# Designing a minibinder for an acidic site on PhiA

This site on the cell wall protein PhiA, from Hypocreales, poses a problem of mixed chemistry. A binder has to cover a small, partly hydrophobic patch of strands while accommodating loops rich in aspartate and glutamate, whose charges are costly to take out of water.

Target sequence: MKFSAAVSSIFLAGSAIAVPTTVQTDKPQTFDVVAVKPSSPIQDFAVGAASRGLLLDLANQNATCEGENDQATFFIEGSKLFLYSDDKPQQIFVDRSGMGQGITGYVDEGSGFPRNSELEGWAINASGDLTFAGNDFLACPGSIEGAWRIWADAGVLQPGGSQGCVSFVAHTLPNDEPVSCHYS

Starting minibinder, 89 residues: QMASPRDNAQARALLRRIVRALEQGNIARAVRLLREFVRRLGQLSRRLRYIARIARQFIKFGQNDEPFRRLLIRQIRKLIAQLEREAAQ

The predicted pose of the binder on its target:
């Protein structure tokens, strides 16, 4: 639970012997996300959260935060994804059913989830990229203030009747100074 | 909390040097300049504190991460542009 792994030891030839190590103790549980799709209009856009959705290049999250914050910060617990808060983290859901088409959003703690929600399947892979069910994501233009709405992969190329959607890799950026927020 | 016009001018100048070092791939120089920015200017306004926080994360975790480097460049350029517009008014 807490950090029970404690200590490393020196292993000859450059590796410690089986000493308890807090392997990755220099990697925080919290992270921000940036979109990677070379030569696309969304390259290097940060992920934000507003109006129950996840978005790229969002100008204003309208979040209530304990400090300056222009993008969303996340953590994974188990295989579930949350928006960082030091009190009541909001949980991310995905709906890959025929009606949901991969829509991705979040709910307040205790409020329940939309029908057909999937909650588990989030992971950071060996390349440091966030995936859902092993897949990358789609971004579709023309959302709030011109931001791009993020969709999980449900086999639909233009979800929600959108046009101009672009696939992207959700690259994670470790963040050990997360700002506690309640997203709108 | 607003930084003075003089502080903002100093921030613009140092941030431009940081961007050049990052774009050139001179990570060691970029880190030295980022540490200087954090120390001298990073607490003087909300916007400068925000960049300072990202700078600390880059120094700690991002020195070998190309997307992180590009995000940092993007955020710094956004701030420079804001400060330039305000200085022109």
């Amino acid at each position: 639970m807490k950090f029970s792994a404690a200590v490393s030891s020196i292993f000859l030839a450059g590796s410690a012997i089986a000493v308890p190590t807090t392997v990755q103790t220099d990697k925080p549980q919290t992270f921000d996300v940036v979109a990677v799709k070379p030569s696309s209009p969304i390259q290097d856009f940060a992920v934000g959260a507003a109006s129950r959705g996840l978005l790229l290049d969002l100008a204003n999250q309208n979040a209530t935060c304990e400090g300056e914050n222009d993008q969303a910060t996340f953590f994974i617990e188990g295989s579930k994804l949350f928006l960082y808060s030091d009190d009541k983290p909001q949980q991310i859901f995905v709906d890959r059913s025929g009606m949901g088409q991969g829509i991705t959003g979040y709910v307040d703690e205790g409020s329940g989830f939309p029908r057909n929600s999937e909650l588990e399947g989030w992971a950071i892979n060996a390349s440091g990229d966030l995936t859902f069910a092993g897949n990358d994501f789609l971004a579709c233009p023309g959302s709030i203030e011109g931001a791009w709405r993020i969709w999980a992969d449900a086999g639909v190329l233009q979800p929600g009747g959108s046009q101009g959607c672009v696939s992207f890799v959700a690259h994670t950026l470790p963040n050990d100074e997360p700002v506690s927020c309640h997203y709108s | 909390q607003m930084a003075s016009p003089r502080d903002n001018a100093q921030a613009r100048a140092l941030l431009r040097r940081i961007v050049r070092a990052l774009e050139q791939g001179n990570i060691a120089r970029a880190v030295r300049l980022l540490r200087e920015f954090v120390r001298r200017l990073g607490q003087l306004s909300r916007r400068l504190r925000y960049i300072a926080r990202i700078a600390r994360q880059f120094i700690k975790f991002g020195q070998n991460d190309e997307p992180f480097r590009r995000l940092l460049i993007r955020q710094i350029r956004k701030l420079i542009a804001q400060l330039e517009r305000e200085a022109a008014q």

All structures and binding outcomes here are computed rather than measured. Each design modifies the best one so far, called the incumbent.

## Design 1: F61N

Binder Phe61, on helix 3, rests against target Pro28, Pro174 and Asp176. According to the prediction, the F61N variant binds worse than the starting design. Asparagine keeps only the Pro174 contact, probably because it is too small to span the prolines as a ring does. Phe61 stays.

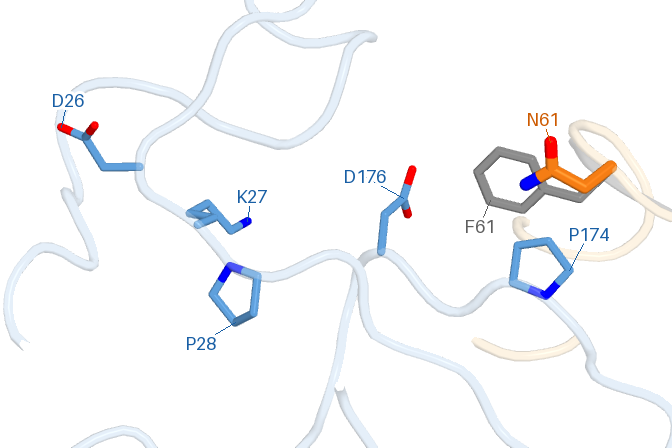
F61N beside target Pro28, Pro174 and Asp176, with the old side chain gray, the new one orange and target residues blue. Dashes in these pictures mark polar contacts in a single prediction; the text counts only contacts that most of the models share.

## Design 2: F68M

Binder Phe68, on helix 4, lies against target Leu173. If F68M is applied, binding is expected to go down. Methionine still touches Leu173, so the contacts do not explain the loss. Phe68 stays.

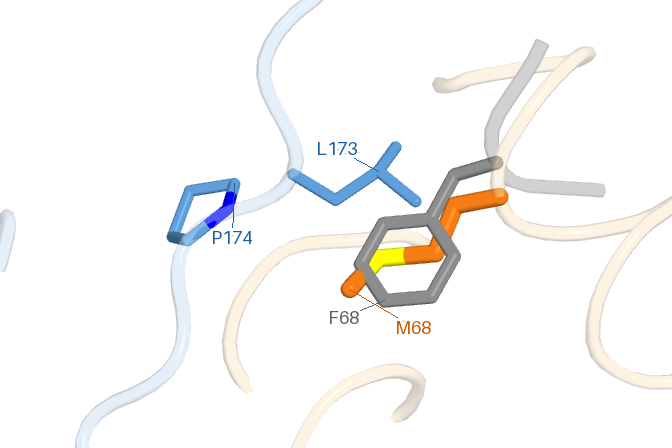
F68M beside target Leu173 and Pro174.

## Design 3: R56Q and D65E

Binder Arg56 forms a salt bridge with target Glu177, while Asp65, in a binder loop, touches and hydrogen-bonds to target His171. With R56Q and D65E, predicted binding suffers badly. The variant cannot be placed reliably on the target and is dropped. Removing the positive charge, lengthening the acid or both could be responsible.

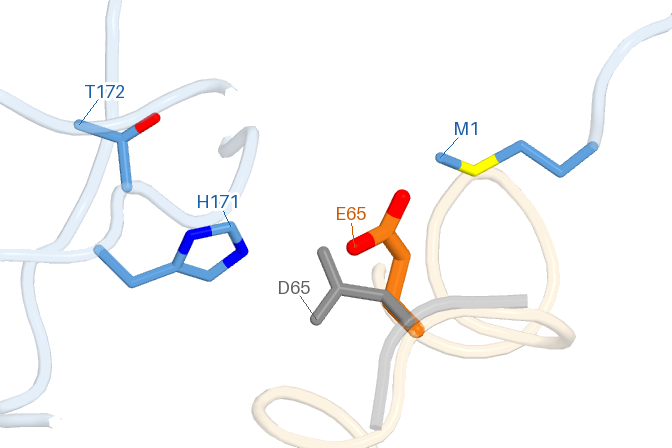
D65E with target His171 and Thr172.

## Design 4: R46E and L71W

Binder Arg46 touches target Glu68, and binder Leu71 touches target Leu173. The variant with R46E and L71W is predicted to bind better than the incumbent, and replaces it.

Glu46 keeps the Glu68 contact and hydrogen-bonds to its backbone, while Trp71 reaches target Val34 as well as Leu173. Elsewhere, binder Phe68 gains contact with target Pro174, and binder Tyr50 loses its packing against target Asp70. The larger ring plausibly covers the hydrophobic patch more fully, but neither mutation is tested alone.

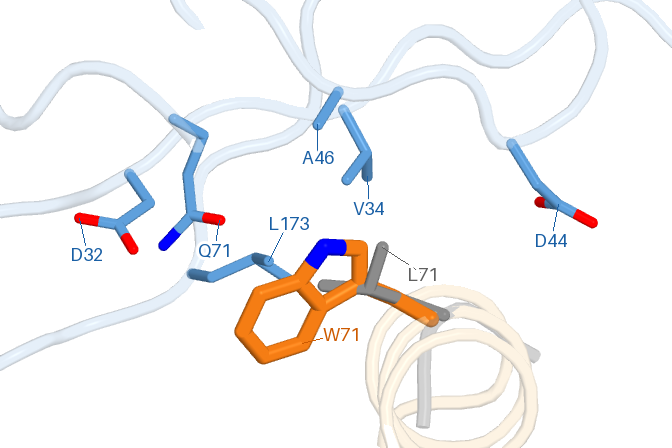
L71W among target residues including Val34, Gln71 and Leu173.

## Design 5: R56E and D65V

Binder Arg56 and Asp65 still engage target Glu177 and His171, respectively. If R56E and D65V are applied, computed binding falls steeply. No dependable binding arrangement emerges, and the incumbent stands. Glu56 may repel Glu177, and valine's side chain cannot hydrogen-bond to His171, but these effects cannot be separated.

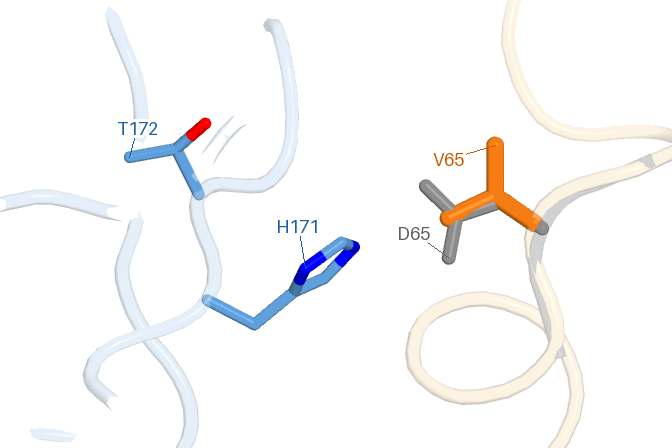
D65V near target His171 and Thr172, with the variant laid onto the earlier design's pose.

## Design 6: R56K and F61Y

Binder Arg56 pairs with target Glu177, and binder Phe61 covers target Pro28, Pro174 and Asp176. With R56K and F61Y, predicted binding is essentially unaffected.

Lys56 keeps the salt bridge. Tyr61 keeps the ring contacts, reaches target Lys27 and hydrogen-bonds to Asp176, while binder Gln57 loses its hydrogen bond to Glu177. Conserving the charge and the ring seems sufficient, but neither mutation is carried forward.

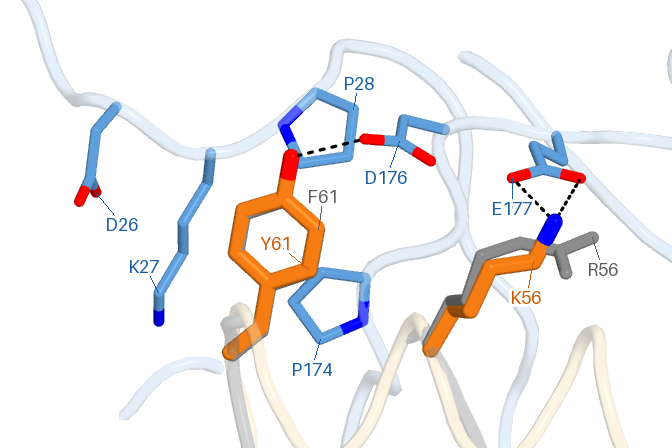
F61Y and R56K with target Lys27, Pro28, Pro174, Asp176 and Glu177.

## Design 7: Q57S

Binder Gln57 touches target Asn175 and hydrogen-bonds to Glu177 and to both the backbone and side chain of Asp176. According to the prediction, Q57S binds worse than the incumbent. Serine only grazes this stretch, and is probably too short to make those bonds. Although binder Trp71 gains contact with target Gln71, the mutation is dropped.

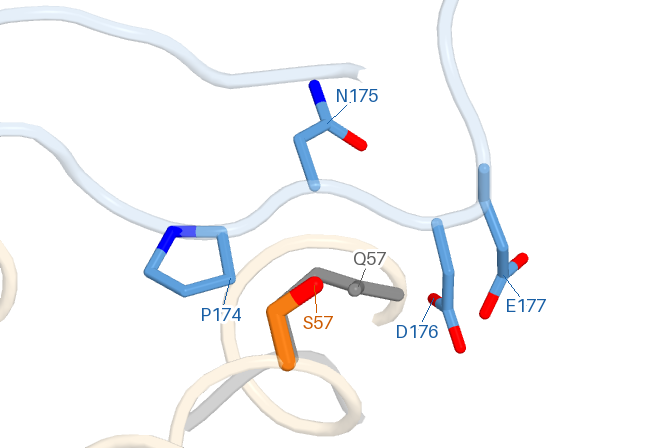
Q57S beside target Pro174, Asn175, Asp176 and Glu177.

## Design 8: R56N and F61N

Binder Arg56 bridges to target Glu177, while binder Phe61 sits against the target's prolines and Asp176. If R56N and F61N are applied, binding is expected to decline.

Asn56 makes no lasting contact, Asn61 touches only target Pro174, and binder Gln57 loses its bond to Glu177. The result is consistent with F61N alone, leaving the share of R56N uncertain. Neither is kept.

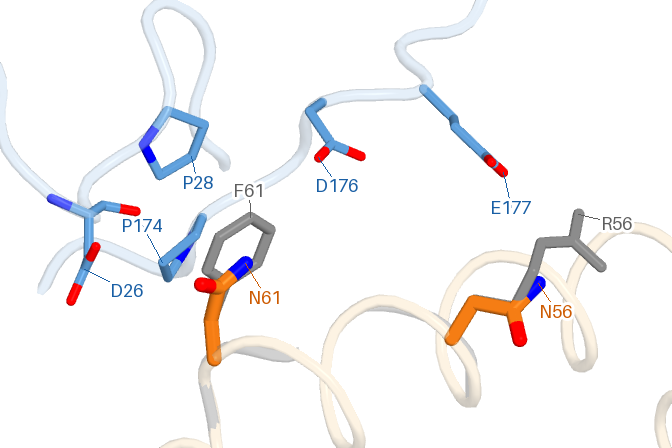
F61N and R56N with target Pro28, Pro174, Asp176 and Glu177.

## Design 9: K60G

Binder Lys60 forms a salt bridge with target Asp176. With K60G, modelled binding suffers severely. Glycine has no stable contact with the target. The lost charge pair is a likely cause, though glycine may also loosen helix 3. Lys60 stays.

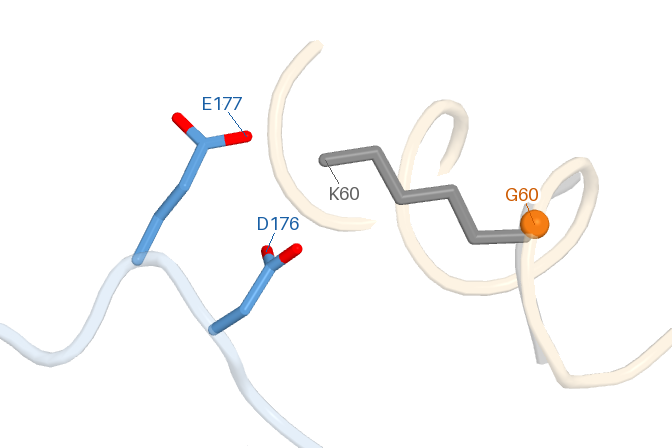
K60G beside target Asp176 and Glu177.

## Design 10: I54L and I80L

Binder Ile54 and Ile80, on helices 3 and 4, have no consistent target partner. The variant with I54L and I80L is predicted to bind much like the incumbent.

Neither leucine engages the target, which may explain the tolerance. Binder Tyr50 regains packing against target Asp70, and binder Arg74 bridges to target Asp57, without evident benefit. The isoleucines stay.

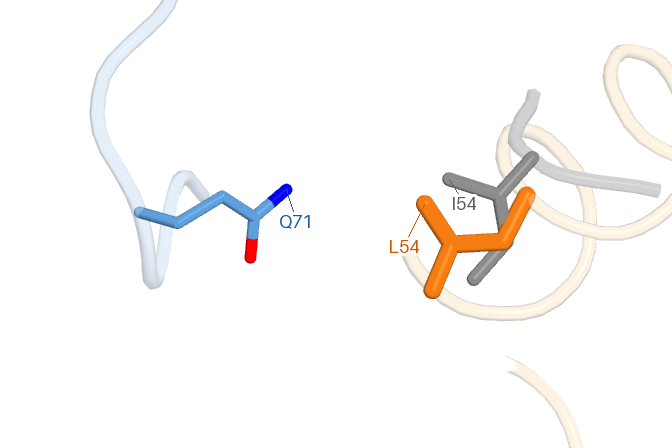
I54L with target Gln71.

## Design 11: Q75K

Binder Gln75, on helix 4, only brushes target Asp70. If Q75K is applied, predicted binding goes up, and this design becomes the incumbent.

Lys75 forms a salt bridge with Asp70 and a hydrogen bond to target Gln71. Binder Trp71 now touches and hydrogen-bonds to that glutamine, while binder Tyr50 shifts its hydrogen bond from Gln71 to Asp70. The gain likely comes from giving a nearby acid a positive partner, perhaps helped by these rearrangements.

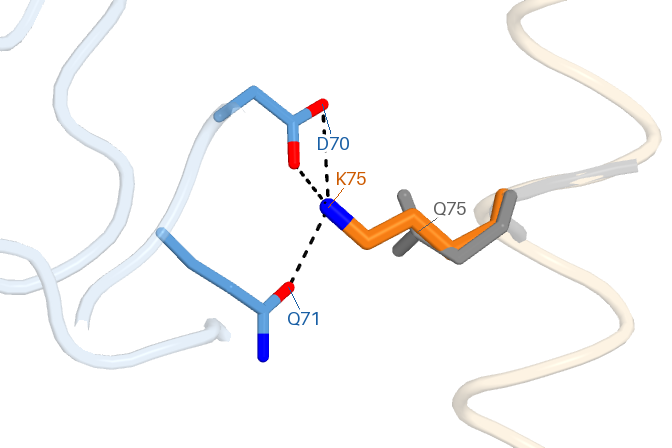
Q75K beside target Asp70 and Gln71.

## Design 12: Y50Q

Binder Tyr50 lies against target Glu68 and Asp70, hydrogen-bonding to the latter. With Y50Q, computed binding is about the same. Glutamine preserves the Glu68 contact and the hydrogen bond, suggesting that the ring is dispensable, though binder Lys78 loses a salt bridge to Asp70. Tyr50 stays.

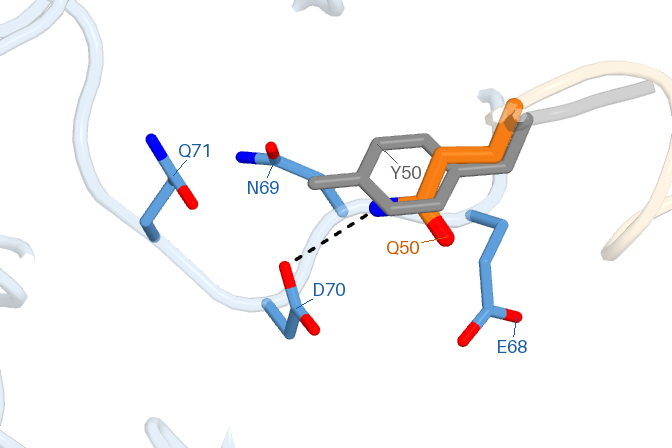
Y50Q beside target Glu68, Asn69, Asp70 and Gln71.

## Design 13: R47K

Binder Arg47 has no persistent target contact. According to the prediction, R47K binds about as well as the incumbent. Lysine keeps the charge and likewise finds no partner, so the target presumably sees little difference. Arg47 stays.

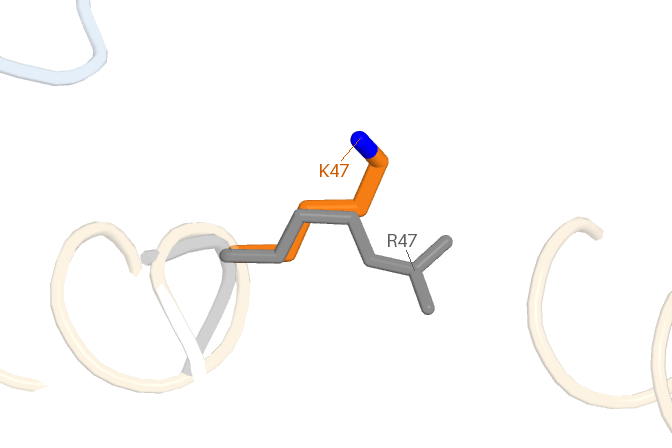
R47K, with no target residue close enough to draw.

## Design 14: R47K and Y50Q

Binder Arg47 lacks a regular partner, whereas binder Tyr50 meets target Glu68 and Asp70. If R47K and Y50Q are applied together, binding is expected to stay flat.

Gln50 behaves as before and Lys47 remains unengaged. Binder Lys78 again loses its bridge to Asp70, while binder Arg74 gains one to target Asp57. The mutations appear as neutral together as apart, and neither is kept.

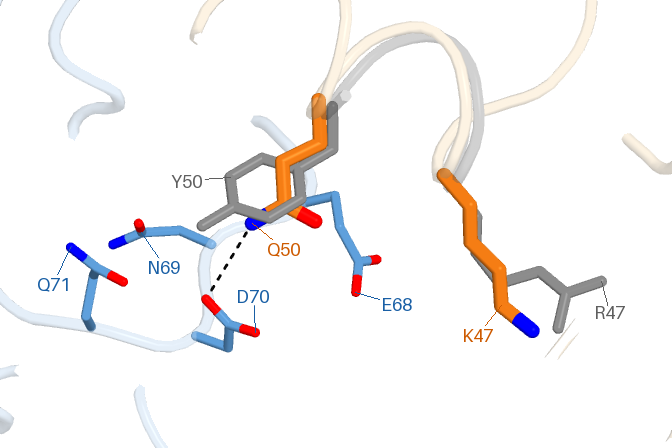
Y50Q and R47K with target Glu68, Asn69, Asp70 and Gln71.

## Design 15: Q57D and F61H

Binder Gln57 engages target Asn175, Asp176 and Glu177, next to where binder Phe61 meets the prolines and Asp176. With Q57D and F61H, predicted binding is largely unaffected.

Binder Asp57 keeps the Asn175 contact and the bond to Asp176's backbone, but puts a like charge near that acid. His61 loses target Pro28, retains Pro174 and Asp176, and hydrogen-bonds to the latter. That bond may offset some repulsion, although neither mutation is isolated. The incumbent stands.

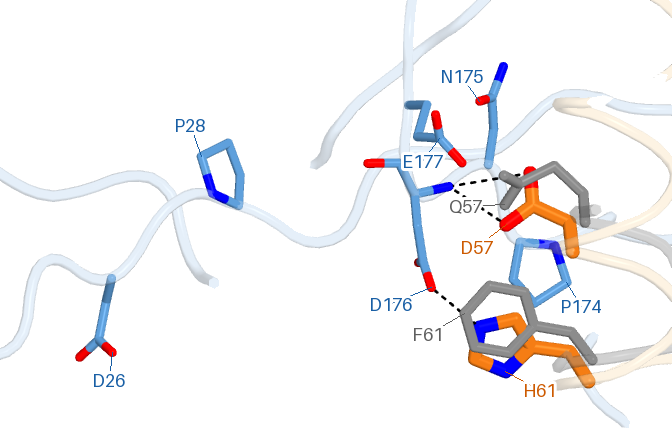
Q57D and F61H with target Pro28, Pro174, Asn175, Asp176 and Glu177.

## Design 16: Q43G

Binder Gln43 sits in a loop with no sustained target contact. Q43G is predicted to make no appreciable difference to binding. Glycine also makes no lasting contact, suggesting that this side chain matters little to the interface. The mutation is not kept.

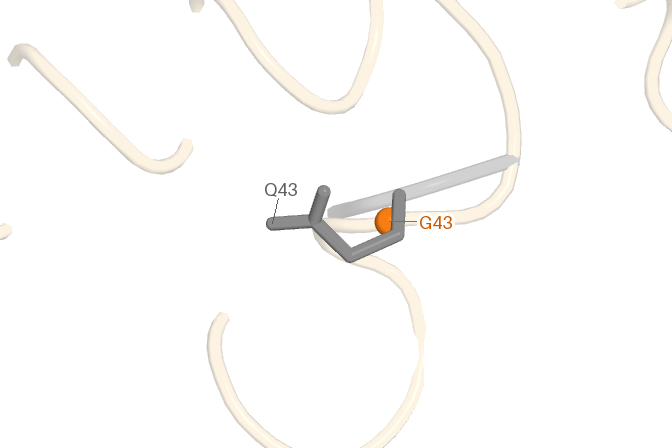
Q43G, with no target residue near enough to show.

## The final design and what PhiA asks of a binder

The overall best is design 11, carrying R46E, L71W and Q75K. It is predicted to bind far better than the start, with a confidently modelled interface.

Final sequence: QMASPRDNAQARALLRRIVRALEQGNIARAVRLLREFVRRLGQLSERLRYIARIARQFIKFGQNDEPFRRWLIRKIRKLIAQLEREAAQ

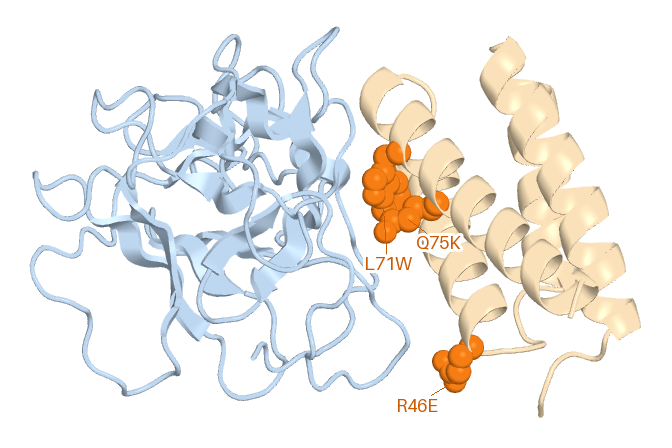
The final complex, with the target pale blue, the binder pale orange and side chains that differ from the start as orange spheres.

The predictions favor positive side chains placed directly against the target's acids: binder Lys60 at Asp176, Lys75 at Asp70, and arginine or lysine at position 56 facing Glu177. Binder Arg70 and Lys78 also bridge to target Asp44 and Asp70, respectively, though neither is mutated here.

They also favor rings over the nonpolar surfaces: binder Phe68 on target Leu173 and Pro174, and Phe61 against the prolines, where tyrosine and histidine are tolerated in paired mutations. Binder Trp71 spans target Val34 and Leu173, although its benefit is seen only alongside R46E.

Among polar contacts, binder position 57 appears to need a hydrogen bond to the backbone of target Asp176, while position 50 accepts tyrosine or glutamine facing target Asp70. The tested changes at binder positions 43, 47, 54 and 80 offer no predicted gain. The predictions argue against glycine at 60, serine at 57, asparagine at 61 and methionine at 68, and against removing the positive charge at 56 while replacing Asp65, the partner of target His171.